Student: The target is 2-amino-4-hydroxy-6-hydroxymethyldihydropteridine pyrophosphokinase from Alphaproteobacteria.

Target sequence: MNKILVGIGGNLIPEGYSSLQDGLDAAIEMLEKYGIREVHCSSWYETSPVPKSDQPLFRNAVFSAVTDANPLQLLERLNDIEARIGRVRTTRNAARVLDLDILDFNAQLVDLENLTIPHPRMHLRAFVLIPLQEIRADYIHPVTKKPIISLINDLPDEQEISRLPG

Starting binder: QKLDLSTFRFSKKARKYVKPETIRRGLLKFYEANRAADSPAERKAGFELLRESYGKVIVDEGNWDEIEKAFAQ

Folding the sequences together gives this model.
């Protein structure tokens, strides 16, 4: 079994759901059907877009899990969940409404044409590091060897993030 | 060998995002993992790693004196 860390987020209500949160919760509920088990999800956080823009506020969380999938199989499974939940009924060019990002896979380095692990920008993003710190205060970045709190201390300037009640 | 973290002070940046008690919990785990080594030489290396890793988070030199003392025992 492989230990994984995954970031989840979105800022648009998916077709067929009553709220942003309902879509996100549905994505979490689908994980077990895809062989992603022992899911432990952080609180949800409301975050401003990074980089700054006029987009709606995001909701973000991080979860830990285990899977028998290898990195490419995991990517395929997460992409399928994104496609099933993140579909917008209107039009071609519909924006993707759900993101599932592989942050860490067995604390190992993966460097493939279409997949880089650890996620190459996770250390720049409060919407990743803050939820991750909540569930893995002992996290050590496998490249820099820095503990999560040191990564947080080095975050780029002001990123707005608030924990939502659980 | 116990390290009392209750009076430790942390950087403004770390405290902006993370409550002090949560920082202490992570620091304690990191300290114990690096202090669990069998030899004084390995424990000294653990102190240097902790100083490198937390050097910008723990801003009080008195706190660093306490950590160094705890590793020396």
């Amino acid at each position: 079994m492989n230990k994984i860390l995954v970031g989840i987020g979105g800022n648009l209500i998916p077709e067929g759901y009553s709220s942003l949160q309902d879509g996100l919760d549905a994505a979490i509920e689908m994980l077990e059907k895809y062989g992603i088990r022992e899911v432990h999800c952080s609180s949800w956080y409301e975050t401003s877009p990074v980089p700054k823009s006029d987009q709606p506020l995001f909701r973000n969380a991080v979860f830990s899990a285990v899977t028998d999938a290898n990195p490419l199989q995991l990517l395929e499974r997460l992409n399928d969940i994104e496609a099933r939940i993140g579909r917008v009924r209107t039009t071609r060019n519909a924006a993707r409404v759900l993101d599932l990002d592989i942050l860490d896979f067995n604390a190992q380095l993966v460097d493939l044409e279409n997949l880089t692990i650890p996620h190459p920008r996770m250390h720049l993003r409060a919407f990743v590091l803050i939820p991750l710190q909540e569930i893995r205060a002992d996290y050590i970045h496998p490249v820099t060897k820095k503990p999560i709190i040191s990564l947080i201390n080095d975050l780029p300037d002001e990123q707005e993030i608030s924990r939502l009640p659980g | 060998q116990k390290l009392d973290l209750s009076t430790f002070r942390f950087s403004k940046k770390a405290r902006k995002y993370v409550k002090p008690e949560t920082i202490r919990r992570g620091l304690l785990k990191f300290y114990e993992a690096n202090r669990a080594a069998d030899s004084p030489a390995e424990r000294k290396a653990g102190f240097e790693l902790l100083r490198e890793s937390y050097g910008k988070v723990i801003v009080d030199e008195g706190n660093w004196d306490e950590i160094e003392k705890a590793f020396a025992q």

Tutor: Every structure and outcome here is computed, and none is confirmed by experiment.

Student: What does Tyr17Lys+Ala70Leu+Ala72Ser do to the binder?

Tutor: Predicted affinity decreases. Tyr17, in a binder loop, lies against the target's Ile130, Ile152, Leu155 and Ile161. Lysine reaches only Ile152, hydrogen bonding to its backbone, while binder positions 70 and 72 make no lasting contact. A charged chain probably covers this hydrophobic patch poorly, though the substitutions are not separated.

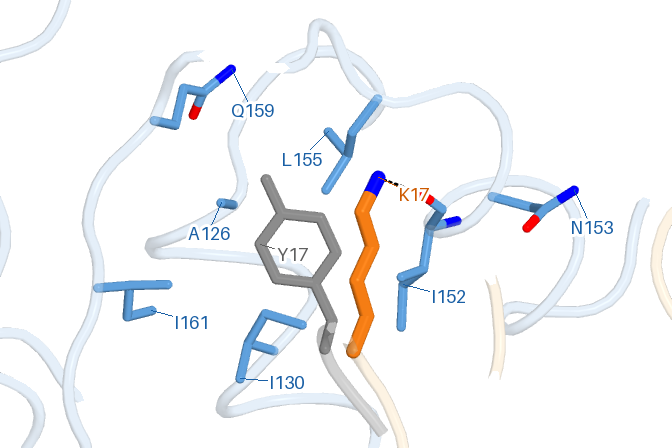
Tyr17Lys near the target's Ile130, Ile152, Leu155 and Ile161, with the old side chain gray, the new one orange and target residues blue. These views use one predicted model apiece and draw its polar contacts as dashes; a bond that most other predictions lack is treated as absent in the text.

Student: And Ser11Asn+Gly26Ala?

Tutor: It scores below the starting design. The binder's Ser11 hydrogen bonds to the target's Asn153, whereas asparagine merely touches it. Ala26 gains contact with the target's Ala137, and salt bridges form elsewhere, so the lost hydrogen bond is the likelier cause.

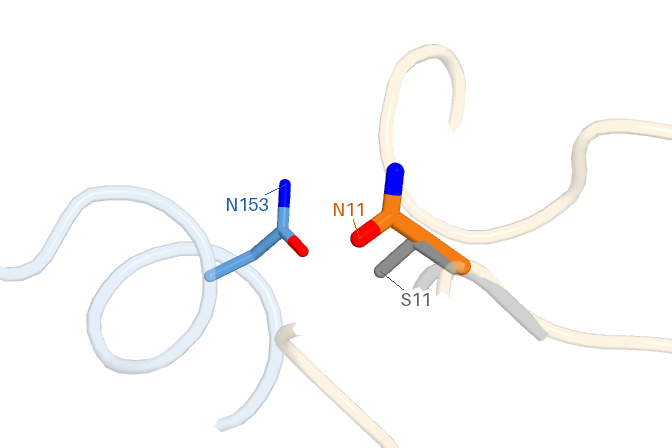
Ser11Asn beside the target's Asn153.

Student: What about Ala70Leu alone?

Tutor: Predicted affinity is essentially unchanged, and the starting design stays. Neither side chain engages the target from the binder's fourth helix, which suggests this substitution did not drive the first variant's decline.

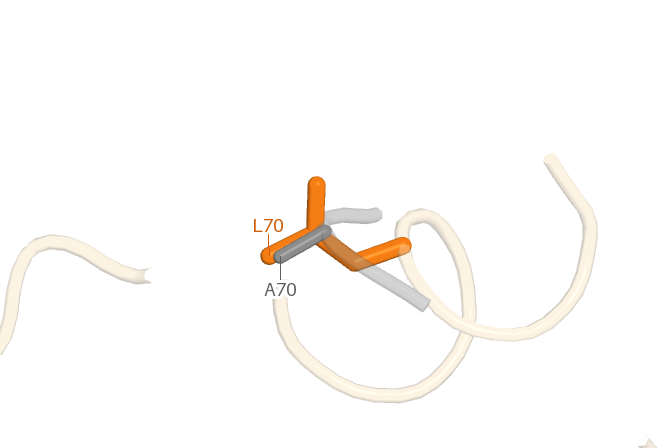
Ala70Leu, with no target residue close enough to draw.

Student: How does Ser11His+Lys13Val+Ala14His fare?

Tutor: It is a poorer predicted binder. His11 loses the hydrogen bond to the target's Asn153, and Val13 trades the target's Asn153 and Leu155 for Ile149. His14 keeps its backbone bond to Asn153, but the binder shifts, drawing its Tyr17 off the target's Ile130 and Ile152. No single substitution can be blamed.

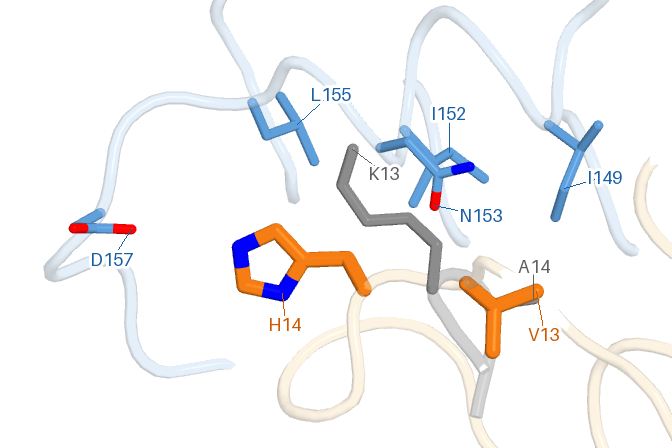
Lys13Val and Ala14His near the target's Ile149, Asn153 and Leu155, with the old binder laid onto the new pose.

Student: Val57Leu?

Tutor: Predicted affinity falls. In the binder's third helix, leucine meets the target's Ile149 and Asn153 just as valine does, but the binder's Ala14 loses its hold on both. The longer side chain may nudge its neighbors away.

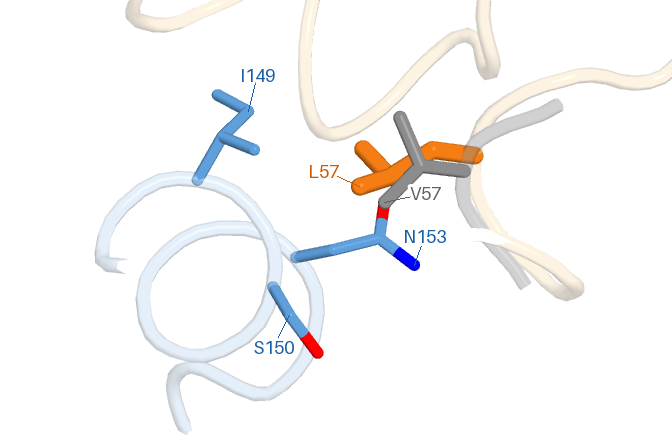
Val57Leu beside the target's Ile149, Ser150 and Asn153.

Student: What happens next door, with Lys56Leu?

Tutor: It scores far below the starting design, and no reliable bound arrangement emerges. The binder's Lys56 bonds to the target's Asn153 through its backbone, which leucine could also do, so that contact does not explain it. Losing a positive charge near the target's Asp154 might matter.

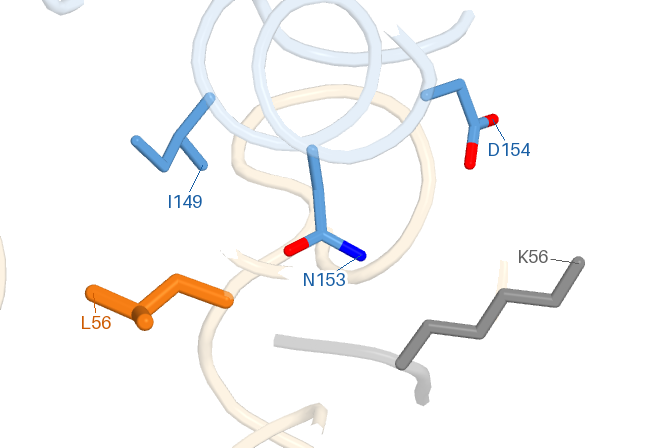
Lys56Leu laid onto the earlier pose, near the target's Asn153 and Asp154.

Student: And Phe30Tyr+Ser53Trp+Tyr54Ile?

Tutor: Predicted affinity decreases sharply. All three original residues touch the target's Pro147. Tyr30 retains only the target's Ile140, Trp53 reaches its Lys146 and Pro147 but drops the backbone bond to Ser150, and Ile54 leaves Pro147 and Ile149 altogether. Together they seem to dismantle the fit around that proline.

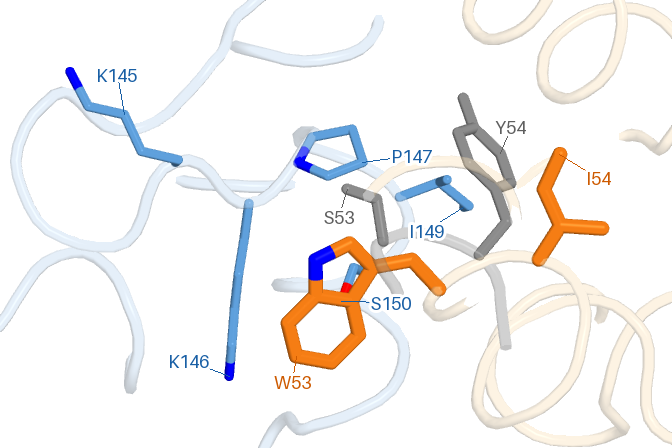
Ser53Trp and Tyr54Ile near the target's Lys146, Pro147, Ile149 and Ser150.

Student: What about Val57Arg?

Tutor: It is a much poorer predicted binder, with no dependable placement on the target. A long, charged side chain plausibly cannot fit where valine nestles against the target's Ile149 and Asn153.

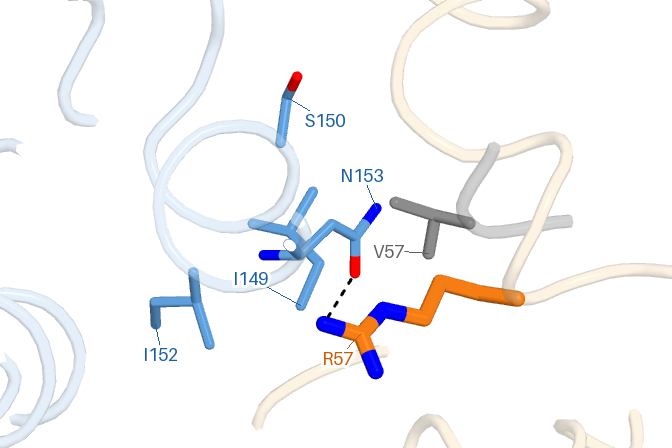
Val57Arg near the target's Ile149, Ile152 and Asn153.

Student: How does Gly26Ala+Glu66Gln do?

Tutor: Predicted affinity increases, making this the best design so far. Gly26, in the binder's second helix, only grazes the target's Ala137, while alanine's methyl group rests against it. Alanine also favors helices more than glycine does. Position 66 stays clear of the target, but its substitution may contribute too. The result strengthens the suspicion that Ser11Asn caused the earlier drop.

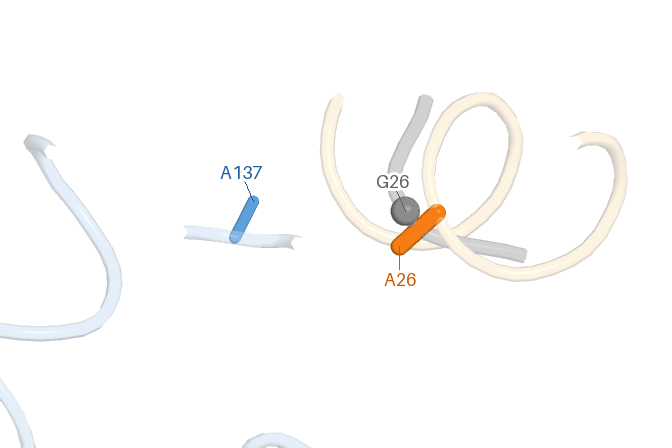
Gly26Ala beside the target's Ala137.

Student: From there, what does Phe30Ile do?

Tutor: It scores below the best design so far. The binder's Phe30 spans the target's Ile140 and Pro147, whereas isoleucine just brushes Pro147. It probably lacks the ring's reach.

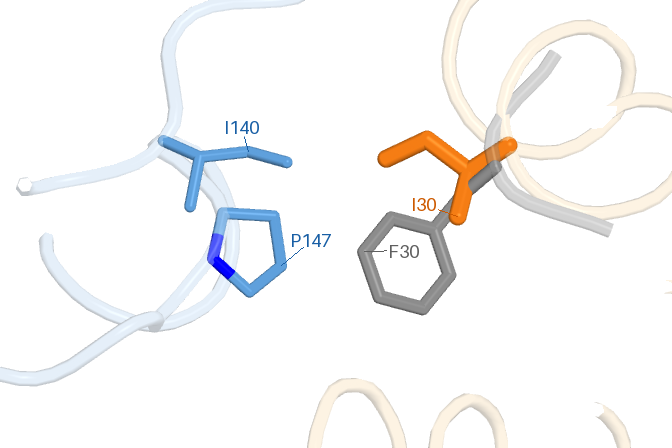
Phe30Ile near the target's Ile140 and Pro147.

Student: And Leu28Glu?

Tutor: This is a better predicted binder and is carried forward. Neither residue steadily touches the target, and the only new feature puts the binder's Lys19 near the target's similarly charged Arg163. The contacts do not explain the gain.

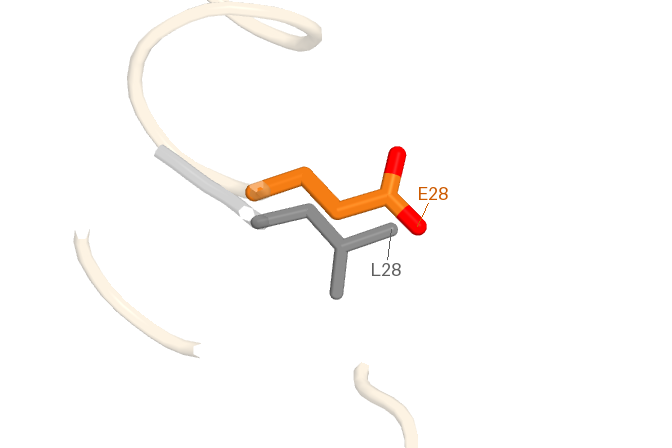
Leu28Glu, with no target residue close enough to draw.

Student: What comes of Ser53Tyr+Tyr54Val+Lys56Asn?

Tutor: Predicted affinity drops steeply. Asn56 adds hydrogen bonds to the target's Ser150 and Asp154, but Tyr53 leaves the target's Pro147 for Lys145, and Val54 no longer reaches its Ile149. The binder's Val18 and Ala26 also lose contacts. The new polar bonds apparently cannot make up for the lost packing.

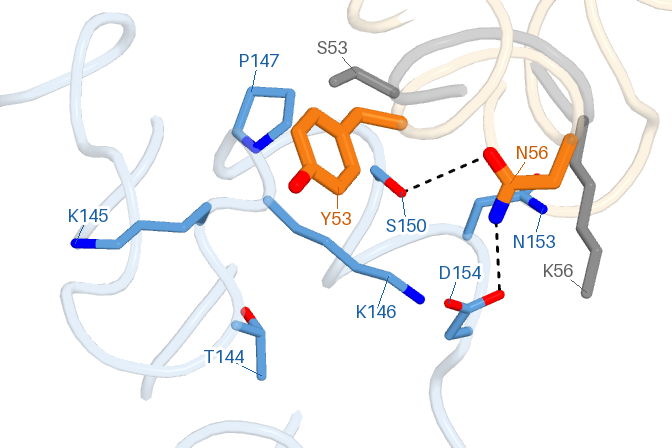
Ser53Tyr and Lys56Asn near the target's Lys145, Pro147, Ser150 and Asp154.

Student: Ile23Gln+Lys29Ile?

Tutor: It scores below the best design so far. Gln23 still touches the target's Ile149, but offers a polar group to a hydrophobic partner. Ile29 gives up lysine's faint contact with the target's Asp138. Either could matter, and the binder's Tyr17 and Val18 lose some packing too.

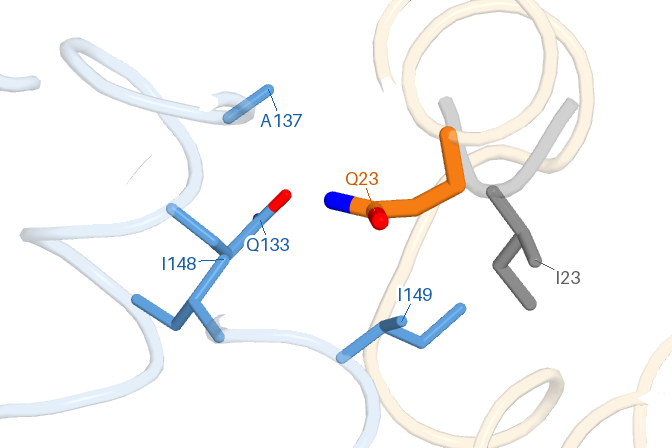
Ile23Gln near the target's Gln133, Ala137 and Ile149.

Student: What does Tyr17Trp do?

Tutor: Predicted affinity decreases. Tryptophan keeps the target's Ile130, Ile152 and Ile161 but misses Leu155. The larger ring seems to match this patch less well than tyrosine.

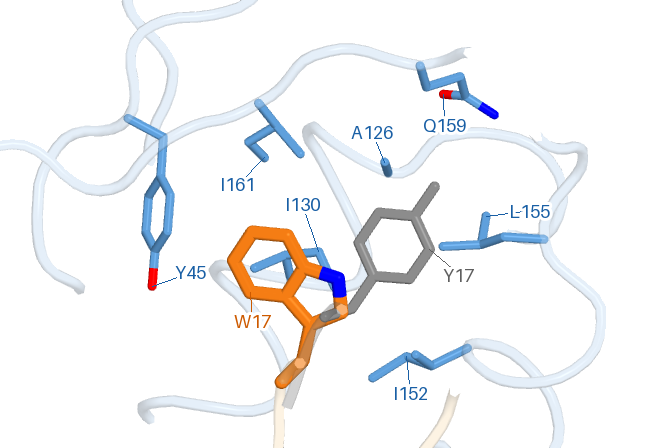
Tyr17Trp among the target's Ile130, Ile152, Leu155 and Ile161.

Student: And Phe30Leu+Ser53Glu?

Tutor: It is a far poorer predicted binder. Leu30 loses the target's Ile140, echoing isoleucine at this position. Glu53 keeps serine's contacts and also touches the target's Lys146, without forming a salt bridge. The missing ring is a likely cause, though glutamate may share the blame.

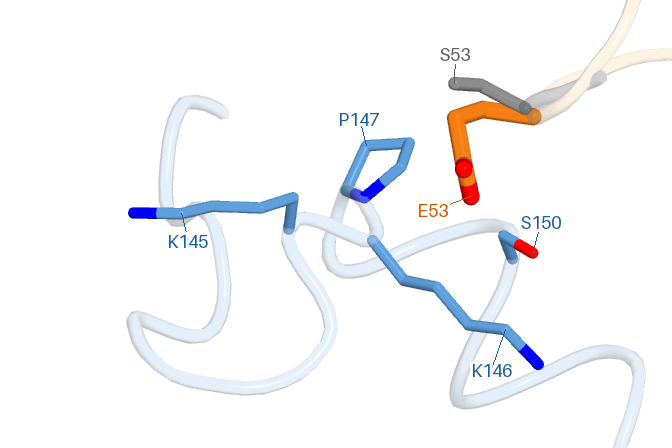
Ser53Glu near the target's Lys146, Pro147 and Ser150.

Student: How about Val57His?

Tutor: It scores far below the best design so far, and the modelled complex is too uncertain to read. Histidine's polar ring may be too bulky for valine's place against the target's Ile149 and Asn153.

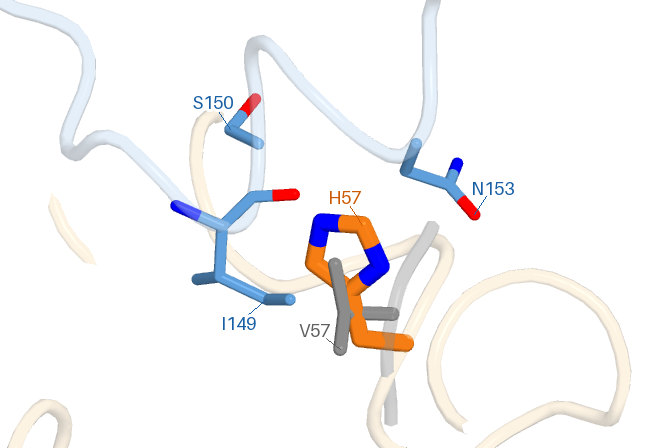
Val57His near the target's Ile149, Ser150 and Asn153.

Student: And Val57Pro?

Tutor: Predicted affinity decreases greatly. Proline loses the target's Ile149 and scarcely reaches Asn153. The binder's Ile58 takes up those contacts, while its Ser53 loses the backbone bond to the target's Ser150. Proline lacks the amide hydrogen a helix uses, so it probably distorts this one.

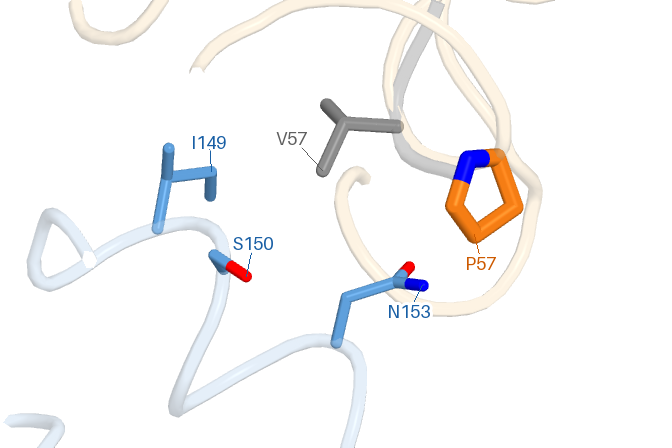
Val57Pro near the target's Ile149, Ser150 and Asn153.

Student: What about Arg24Lys+Ala33Glu+Ala70Leu?

Tutor: Predicted affinity increases, and all three are kept. None of these binder positions steadily touches the target before or after, so contacts leave the gain unexplained. Ala70Leu alone was neutral in the starting design, which hints at the other two without proving it.

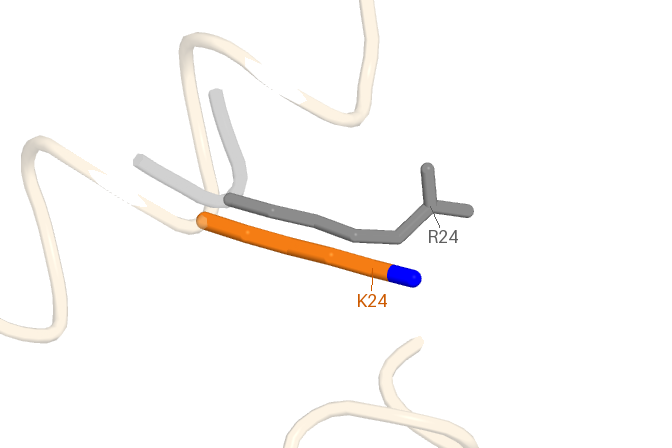
Arg24Lys, with no target residue close enough to draw.

Student: Which design is best overall?

Tutor: That one, which carries Arg24Lys+Gly26Ala+Leu28Glu+Ala33Glu+Glu66Gln+Ala70Leu. It is a far better predicted binder than the start, with a confidently modelled interface.

Final binder: QKLDLSTFRFSKKARKYVKPETIKRALEKFYEENRAADSPAERKAGFELLRESYGKVIVDEGNWDQIEKLFAQ

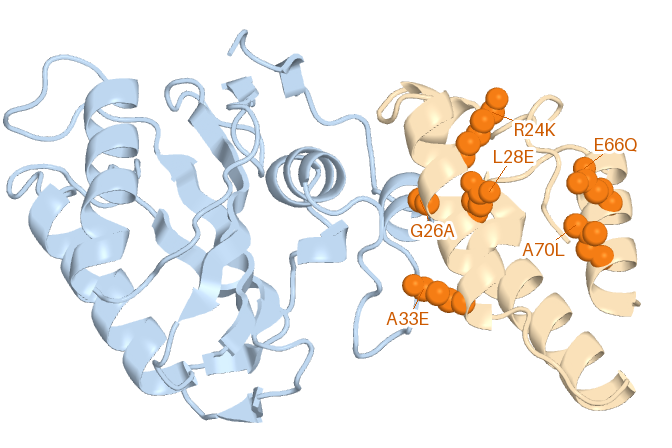
The final complex, with the target pale blue, the binder pale orange and side chains that differ from the start as orange spheres.

Student: So what does this target want from a binder?

Tutor: The predictions favor closely fitted hydrophobic packing. The binder's Tyr17 covers the target's Ile130, Ile152, Leu155 and Ile161, and Phe30 spans its Ile140 and Pro147. The binder's Val18, Ile23, Tyr54 and compact Val57 gather around the target's Ile149, while a small alanine at binder position 26 meets the target's Ala137.

Polar contacts center on the target's Asn153, which hydrogen bonds to the binder's Ser11 and the backbones of its Ala14 and Lys56. The binder's small Ser53 sits by the target's Pro147 and Ser150, and its Lys16 and Lys29 pair with the target's Glu158 and Asp138.

The predictions argue against larger residues or proline at binder position 57, leucine at 56, and replacing the rings at 17, 30 or 54, though 54 changes only in combinations. They favor preserving this core and varying the positions around it, since of the retained substitutions only Gly26Ala directly touches the target.